A minibinder against a bacterial alpha/beta hydrolase

The binder covered a largely hydrophobic surface of a bacterial alpha/beta hydrolase, made of beta strands, flanking helices and loops carrying basic residues. Every structure and effect reported here came from computed predictions, not measurements.

Target sequence: MSRPTHLDVEFPAPDGLILRGRLSFPDGPGPYPAITMAHGYGAVKEQTLLRLADMFTEAGLAVLVHDHRTFGASDGTPRQDIDPWRQIEDWRRALTYLEARPEVDADRIGLWGSSYAGGHALVLGATDRRLKAVVAQVPTISGFEQSRRRVAPDNLPALEARPRRRRMRPTGR

Starting binder, 77 residues: MKVVPFDKSGLIVIVRAKYFYAFAQTLAEGPLTPESFAKFIRDGKPNEIDSEDVDTEENKEALRFLEENGIPYIIID

The two are predicted to dock like this:
């Protein structure tokens, strides 16, 4: 029997489109730490993504998985239109929604992004201070290689437009 | 900044500065996995100490573990 509670949820994107996802709660009392996740290139809430989400729930985190605009249950046309900067801004709204849930401890929110969503994760981790930490798993977007830190130009302007004091080990910083 | 994936899984981490040492100590137990990341999000405590207190021997050891294991990290204020 499934023990975790799964809720279908929705929240507005910056331009008013409705984004939709699944919010899952672990067993036990809250407020819970949380993690926000989304699908990569072209995929929606797939079995592999949901299996990872369930692993996080079993580890005691509330988990929000949303569909990007124009994918899955989320609004928007044309369908399956990939706009990475809009997807990033939509993910900020997912984070805003998750942060506002009474069951969620807003001080303990992480983000995990794989493949194409790994690029989103890097931008969000660098630019959204509400996130305790992010993991980018095997990011595959072309601009990732251009976000090099010491000398490389890149296509993640938020990360490169505001260079910060950062430590990168063991390689160059 | 140079971002280098650690281990063959290609994981890259960005962590808030006030949680950096808790993150490093979580990784002292083993490689970064979904489970160890979840443990860090759940249990990692913020630094309650000013910059001078972050130079403790325990924190220096945590930094050494990250460096010895080739784990890239970015500290965001």
């Amino acid at each position: 029997m499934s023990r975790p509670t799964h809720l279908d949820v929705e929240f507005p994107a910056p331009d008013g489109l409705i984004l939709r996802g699944r919010l899952s709660f672990p067993d036990g009392p809250g407020p819970y730490p949380a993690i926000t996740m989304a699908h990569g290139y072209g995929a929606v809430k797939e079995q592999t993504l949901l299996r990872l989400a369930d692993m996080f729930t079993e580890a005691g985190l509330a988990v929000l998985v949303h569909d990007h605009r124009t994918f899955g249950a989320s609004d928007g046309t044309p369908r399956q239109d990939i706009d990475p900067w809009r997807q990033i801004e939509d993910w900020r709204r997912a984070l805003t929604y998750l942060e506002a849930r009474p069951e969620v401890d807003a001080d303990r929110i992480g983000l995990w992004g794989s493949s194409y969503a790994g690029g989103h994760a890097l931008v969000l981790g660098a630019t959204d201070r509400r996130l305790k930490a992010v993991v980018a798993q095997v990011p595959t977007i072309s601009g990732f290689e251009q976000s090099r830190r010491r000398v490389a130009p890149d296509n993640l302007p938020a990360l490169e437009a505001r260079p910060r004091r950062r430590r990168m080990r063991p390689t160059g910083r | 900044m140079k971002v280098v994936p650690f281990d063959k899984s290609g994981l890259i981490v960005i962590v808030r500065a006030k949680y950096f040492y808790a993150f490093a100590q979580t990784l002292a137990e083993g490689p970064l996995t979904p489970e160890s990341f979840a443990k860090f999000i759940r249990d990692g405590k913020p630094n309650e100490i000013d910059s001078e207190d972050v130079d403790t021997e325990e924190n220096k050891e945590a930094l050494r573990f990250l460096e010895e294991n080739g784990i890239p990290y970015i500290i965001i204020d």

The binder's second strand paired with the target strand around Val134 and Ala136, while its second helix lay across target Phe56, Leu61 and Val135. A script chose the swaps, all in the binder, and each variant was compared with the parent sequence, the best design up to that point.

The first variant was M1L+F37I+A38Y+R42I. Met1 had no lasting contact, but in the binder's second helix Phe37 rested on target Ile35 and Ala133 to Val135, Ala38 met Leu61, and Arg42 touched Pro33 and hydrogen-bonded to Ala59 and Arg108. Taken together, these swaps tended to worsen predicted binding greatly. No reliable pose emerged. Tyrosine may have crowded alanine's place, and isoleucine cannot reproduce arginine's side-chain hydrogen bond.

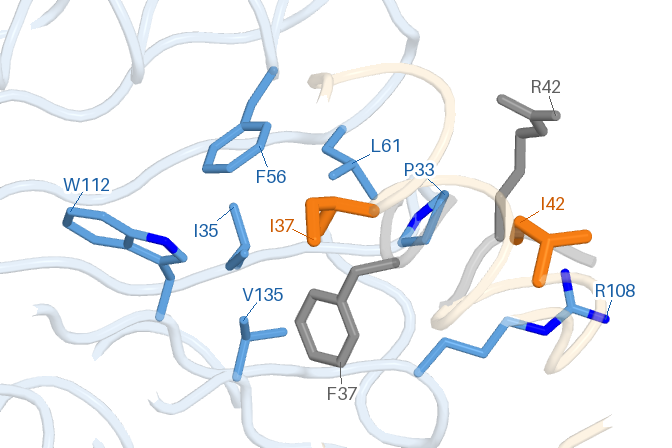
F37I and R42I near target Pro33, Ile35 and Val135, with old side chains gray, new ones orange and target residues blue. These views use one predicted model apiece and draw its polar contacts as dashes; the description keeps to bonds found in a majority of the models.

M1D+G10W+I14F+G44W changed the free Met1, two glycines whose backbones bonded to target Val138 and Lys132, and Ile14, which lay against target Leu122 and Gly125. It rendered the binder far less potent in the prediction, with no dependable placement. Three enlarged residues beside backbone hydrogen bonds plausibly prevented a close approach.

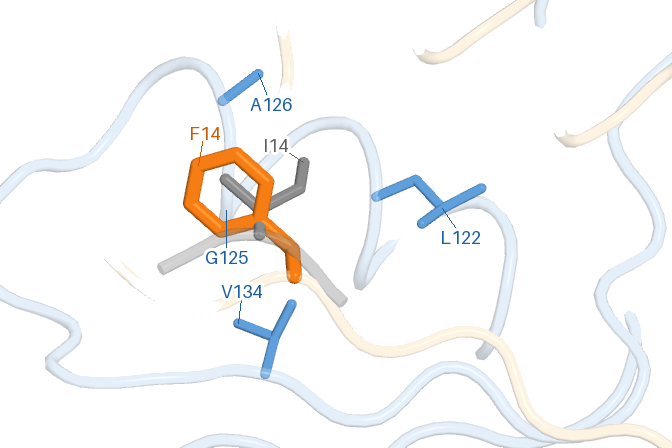
I14F beside target Leu122, Gly125, Ala126 and Val134.

In V4M+G10L+I41H+G70D, Val4 and Gly70 had no steady partners, Gly10 bonded to target Val138, and Ile41 nestled among target Leu61, Gly110 and Lys132. The resulting complex was predicted to be much looser than the parent's. Its pose was uncertain, though a polar histidine might suit the site around Leu61 poorly.

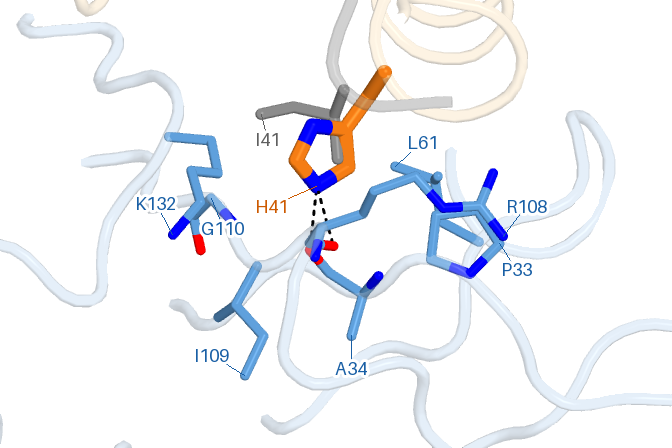
I41H among target Leu61, Gly110 and Lys132.

F37A+R42M replaced the ring on the target's strands and the arginine bonded to target Ala59. The computed verdict was a large impairment, without a credible pose. Alanine buries little surface and methionine lacks arginine's hydrogen-bond donors, so either loss could have mattered.

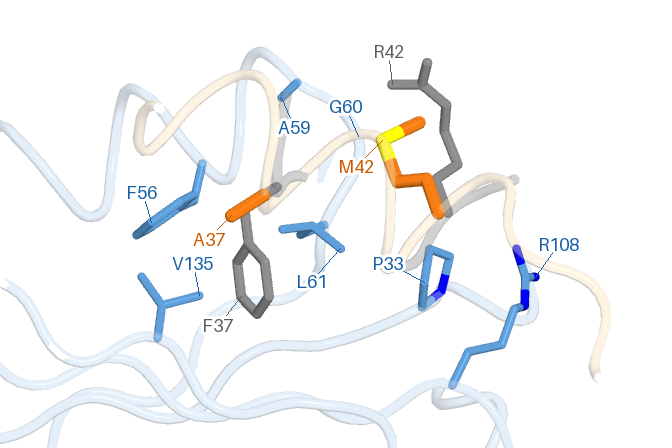
R42M and F37A near target Pro33, Ala59 and Val135.

K2Y+Y19E+F37V+Y73K again changed Phe37, along with Lys2, which had no steady contact, Tyr19, which leaned on target Lys132, and Tyr73, which touched target Arg167. These swaps probably left the binder binding more tightly, as modelled, and the variant became the parent sequence. In a shifted pose, Glu19 formed a salt bridge with target Lys132, Val37 touched only Val135, and neither Tyr2 nor Lys73 held a contact. Binder Arg16 moved from the like-charged target Arg129 toward the backbone of Asp107. Better charge pairing may have helped, but no swap could be credited alone.

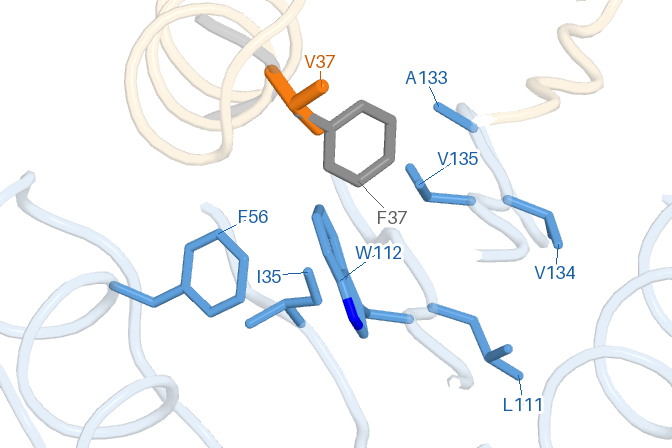
F37V facing target Ile35, Trp112 and Val135.

V13F+V15D+E35W+I41Y altered residues resting on target Val135, Ala133, Met55 and Leu61, respectively. In simulations this variant bound far less favorably than the parent sequence and found no convincing pose. A charge against Ala133 and three bulky rings were all plausible causes.

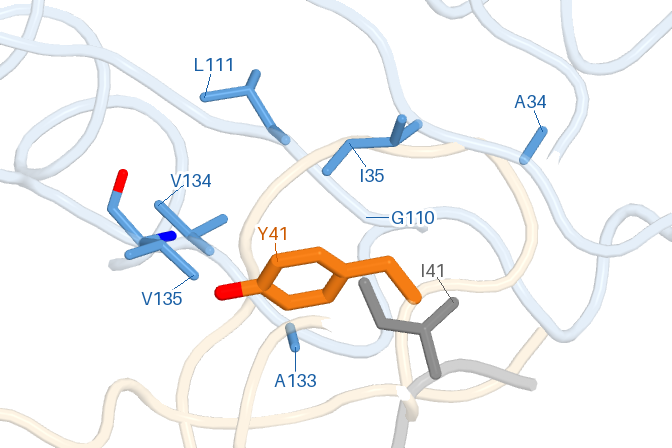
I41Y laid onto the earlier pose, near target Ile35, Gly110 and Val135.

Next came I12E+A38W. Binder Ile12 touched target Leu122 and paired with the backbone of Ala136, while Ala38 faced target Phe56 and Leu61. The pair tended to weaken predicted binding severely, leaving the placement unresolved. Burying a carboxylate against leucine is costly, and tryptophan may have found too little room.

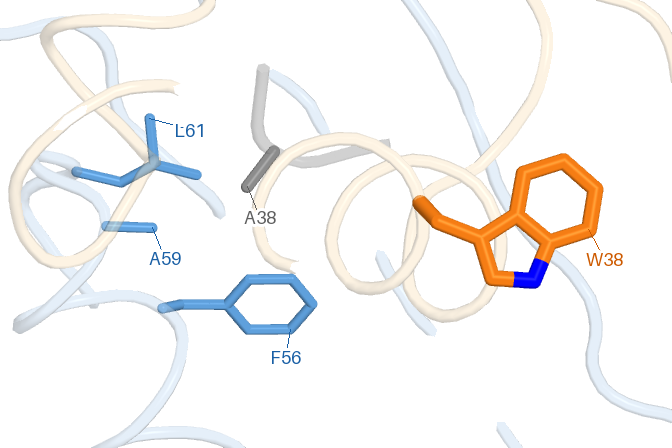
A38W laid onto the earlier pose, beside target Phe56, Ala59 and Leu61.

E19Y+V37F restored two starting residues, replacing the glutamate paired with target Lys132 and the valine on target Val135. It rendered the binder more potent in the prediction and was carried forward. The pose shifted, Tyr19 lay against Lys132, and Phe37 spread over target Ile35, Trp112 and Ala133 to Val135. Fuller hydrophobic packing apparently outweighed the lost salt bridge, which suggested that the earlier gain had come despite Val37.

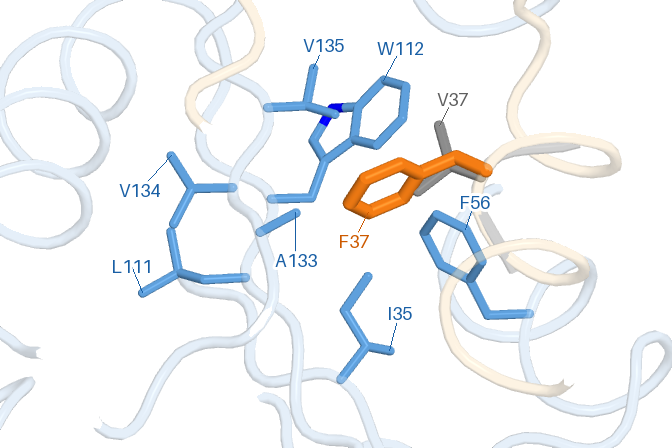
V37F near target Ile35, Trp112 and Val135, with the old binder laid onto the new pose.

Y2K+P5L changed two residues of the binder's first strand, neither in steady contact. The modelled complex was likely tighter than the parent's, and this variant became the parent sequence. With another shift in pose, Lys2 reached target Gly125 and Ala126 and bonded to the latter's backbone, despite the nearby positive Arg129. Binder Ile14 and Ile76 also gained contact with Ala126. Leu5 stayed off the target, but removing a proline may have regularized the strand, since the same lysine had made no steady contact at the start.

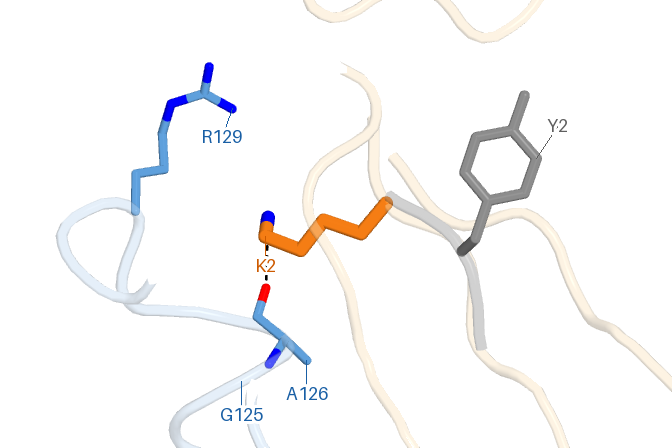
Y2K near target Gly125, Ala126 and Arg129.

Y19V+F40Q replaced two aromatic residues lying against target Lys132. The predicted effect was a severe impairment, with no trustworthy pose. The rings may have sheltered the lysine's hydrocarbon stem, although glutamate had earlier been accommodated at position 19, making Phe40 the stronger suspect.

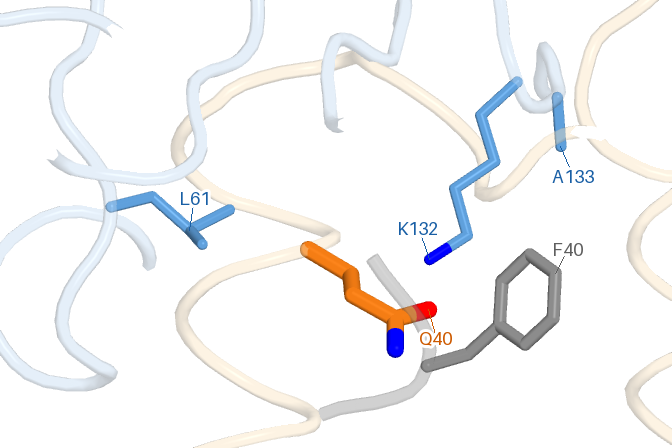
F40Q laid onto the earlier pose, near target Leu61, Lys132 and Ala133.

In I41V+D77E, Ile41 had touched target Leu61, Gly110 and Lys132, while Asp77 only grazed target Ala126. The swaps probably left predicted binding about as tight, and the parent sequence stayed. Val41 kept the Leu61 contact and the backbone bond to Lys132, and Glu77 had no steady partner. A smaller branched side chain seemed sufficient here.

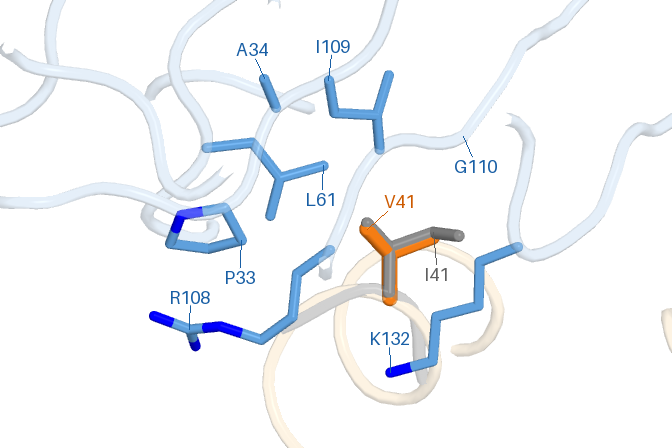
I41V near target Leu61, Gly110 and Lys132, with the old binder laid onto the new pose.

I14V+K60R shortened Ile14, which touched target Leu122, Gly125, Ala126 and Val134, and changed the noncontacting Lys60. In simulations the variant bound about as favorably as the parent sequence, which was retained. Val14 lost Leu122 and Ala126 but kept its backbone pairing with Val134, perhaps the more important interaction. Arg60 stayed clear of the target.

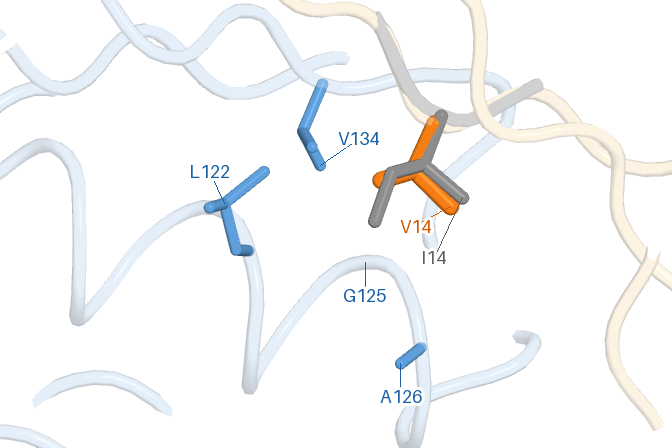
I14V beside target Leu122, Gly125, Ala126 and Val134.

V13L+L32F+F37L+R42Y changed two residues that merely brushed target Val135, plus Phe37 on the target's strands and Arg42 by target Pro33 and Ala59. This set tended to worsen predicted binding. The pose shifted, and Leu13 and Phe32 both settled on Val135. Leu37 gained target Phe56 but lost Ile35, Ala133 and Val134, while Tyr42 gave up the bond to Ala59. The added packing seemingly did not repay those losses.

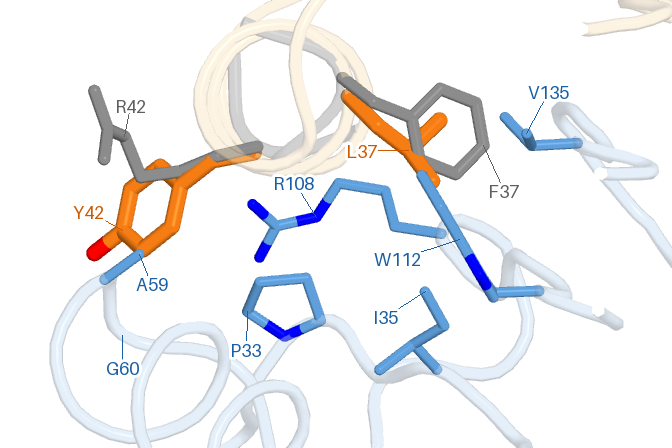
F37L and R42Y near target Ile35, Ala59 and Val135, with the old binder laid onto the new pose.

D7L+E52D involved two binder residues without steady target contacts. It rendered the binder neither more nor less potent in the prediction and was not kept. Leu7 remained off the interface and Asp52 only skimmed target Arg129, consistent with both being peripheral.

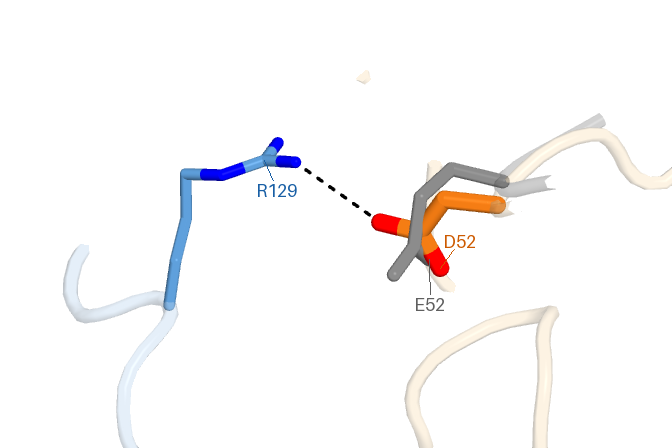
E52D near target Arg129.

V15Q+P34M replaced Val15, on target Ala133, and Pro34, set against target Leu52, Phe56 and Trp112. The computed complex was much looser than the parent's. Met34 kept those partners and added Met55, but Gln15 left Ala133 and hardly reached Lys132. The pose moved, separating binder Ile12 from target Leu122. A polar residue in the pairing strand, or the loss of proline's rigidity, may have unsettled the fit.

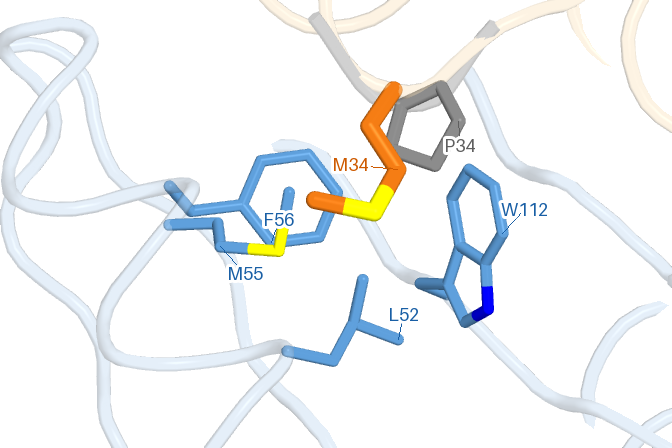
P34M among target Leu52, Met55, Phe56 and Trp112.

I12L+V15I+Y19N+F40K altered Ile12, on target Leu122 and Pro139, Val15, on target Ala133, and both rings beside target Lys132. The prediction was a major impairment, and no pose could be trusted. Lysine at position 40 would put like charges together, though the other swaps could have contributed.

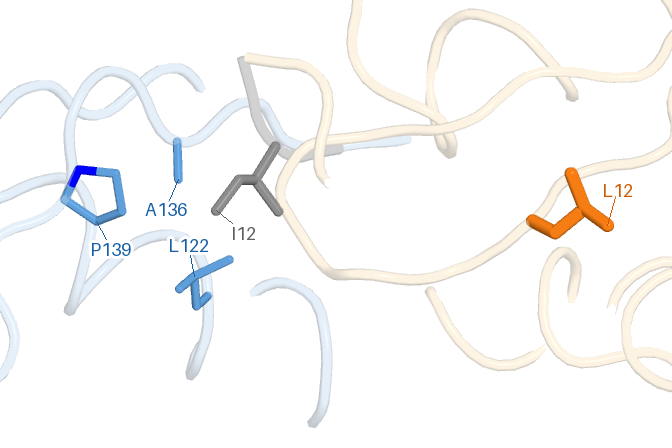
I12L laid onto the earlier pose, near target Leu122, Ala136 and Pro139.

I12V+I14L+F37L+F40L made hydrophobic swaps at both isoleucines on target Leu122, at Phe37 on the target's strands and at Phe40 by target Lys132. They probably left the binder binding far less tightly, as computed. Backbone bonds survived in a shifted pose, but Val12 and Leu14 both lost Leu122, Leu37 lost Ile35, and Leu40 no longer rested on Lys132. Hydrophobicity without the matching shape appeared insufficient.

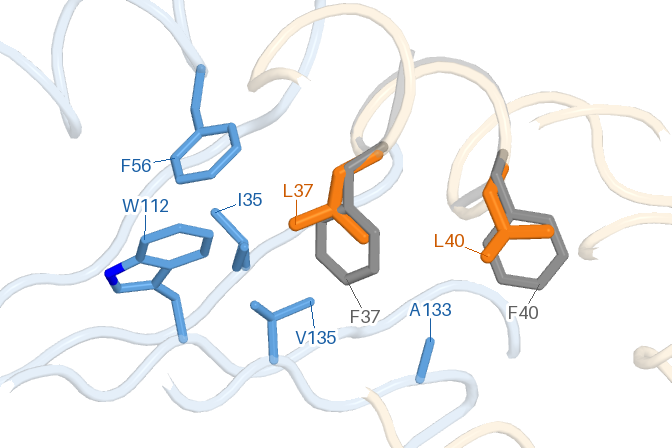
F37L and F40L near target Ile35, Trp112 and Ala133, with the old binder laid onto the new pose.

The best design was the parent sequence established by Y2K+P5L: MKVVLFDKSGLIVIVRAKYFYAFAQTLAEGPLTPESFAKFIRDGKPNEIDSEDVDTEENKEALRFLEENGIPKIIID

Its interface was confidently modelled, and its predicted binding was far better than the start's. After the reversions it differed only by P5L+Y73K. Neither new residue held a target contact, so the contacts did not directly explain the gain, which may have come through the binder's fold or seating.

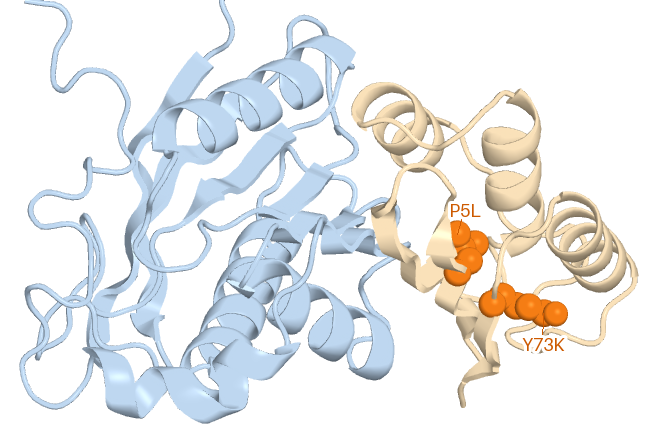
The final complex, with the target pale blue, the binder pale orange and side chains that differ from the start as orange spheres.

The predictions favored a binder strand paired with target Lys132, Val134 and Ala136, carrying branched hydrophobic residues: Ile12 and Ile14 toward target Leu122, and Val15 on Ala133. On the binder's helix they favored Pro34 against target Phe56 and Trp112, a broad Phe37 over the strands, a small Ala38, a branched Ile41 on Leu61, and Arg42 bonding to Ala59. Binder Tyr19 and Phe40 flanked target Lys132, and Lys2 reached the backbone of Ala126.

Valine was tolerated at binder position 14 or 41. The predictions argued against polar or charged residues at 12, 15 and 40, bulky ones at 10, 38, 41 and 44, and reshaping several hydrophobic contacts at once. Because swaps always came in groups, each of these preferences remained an inference.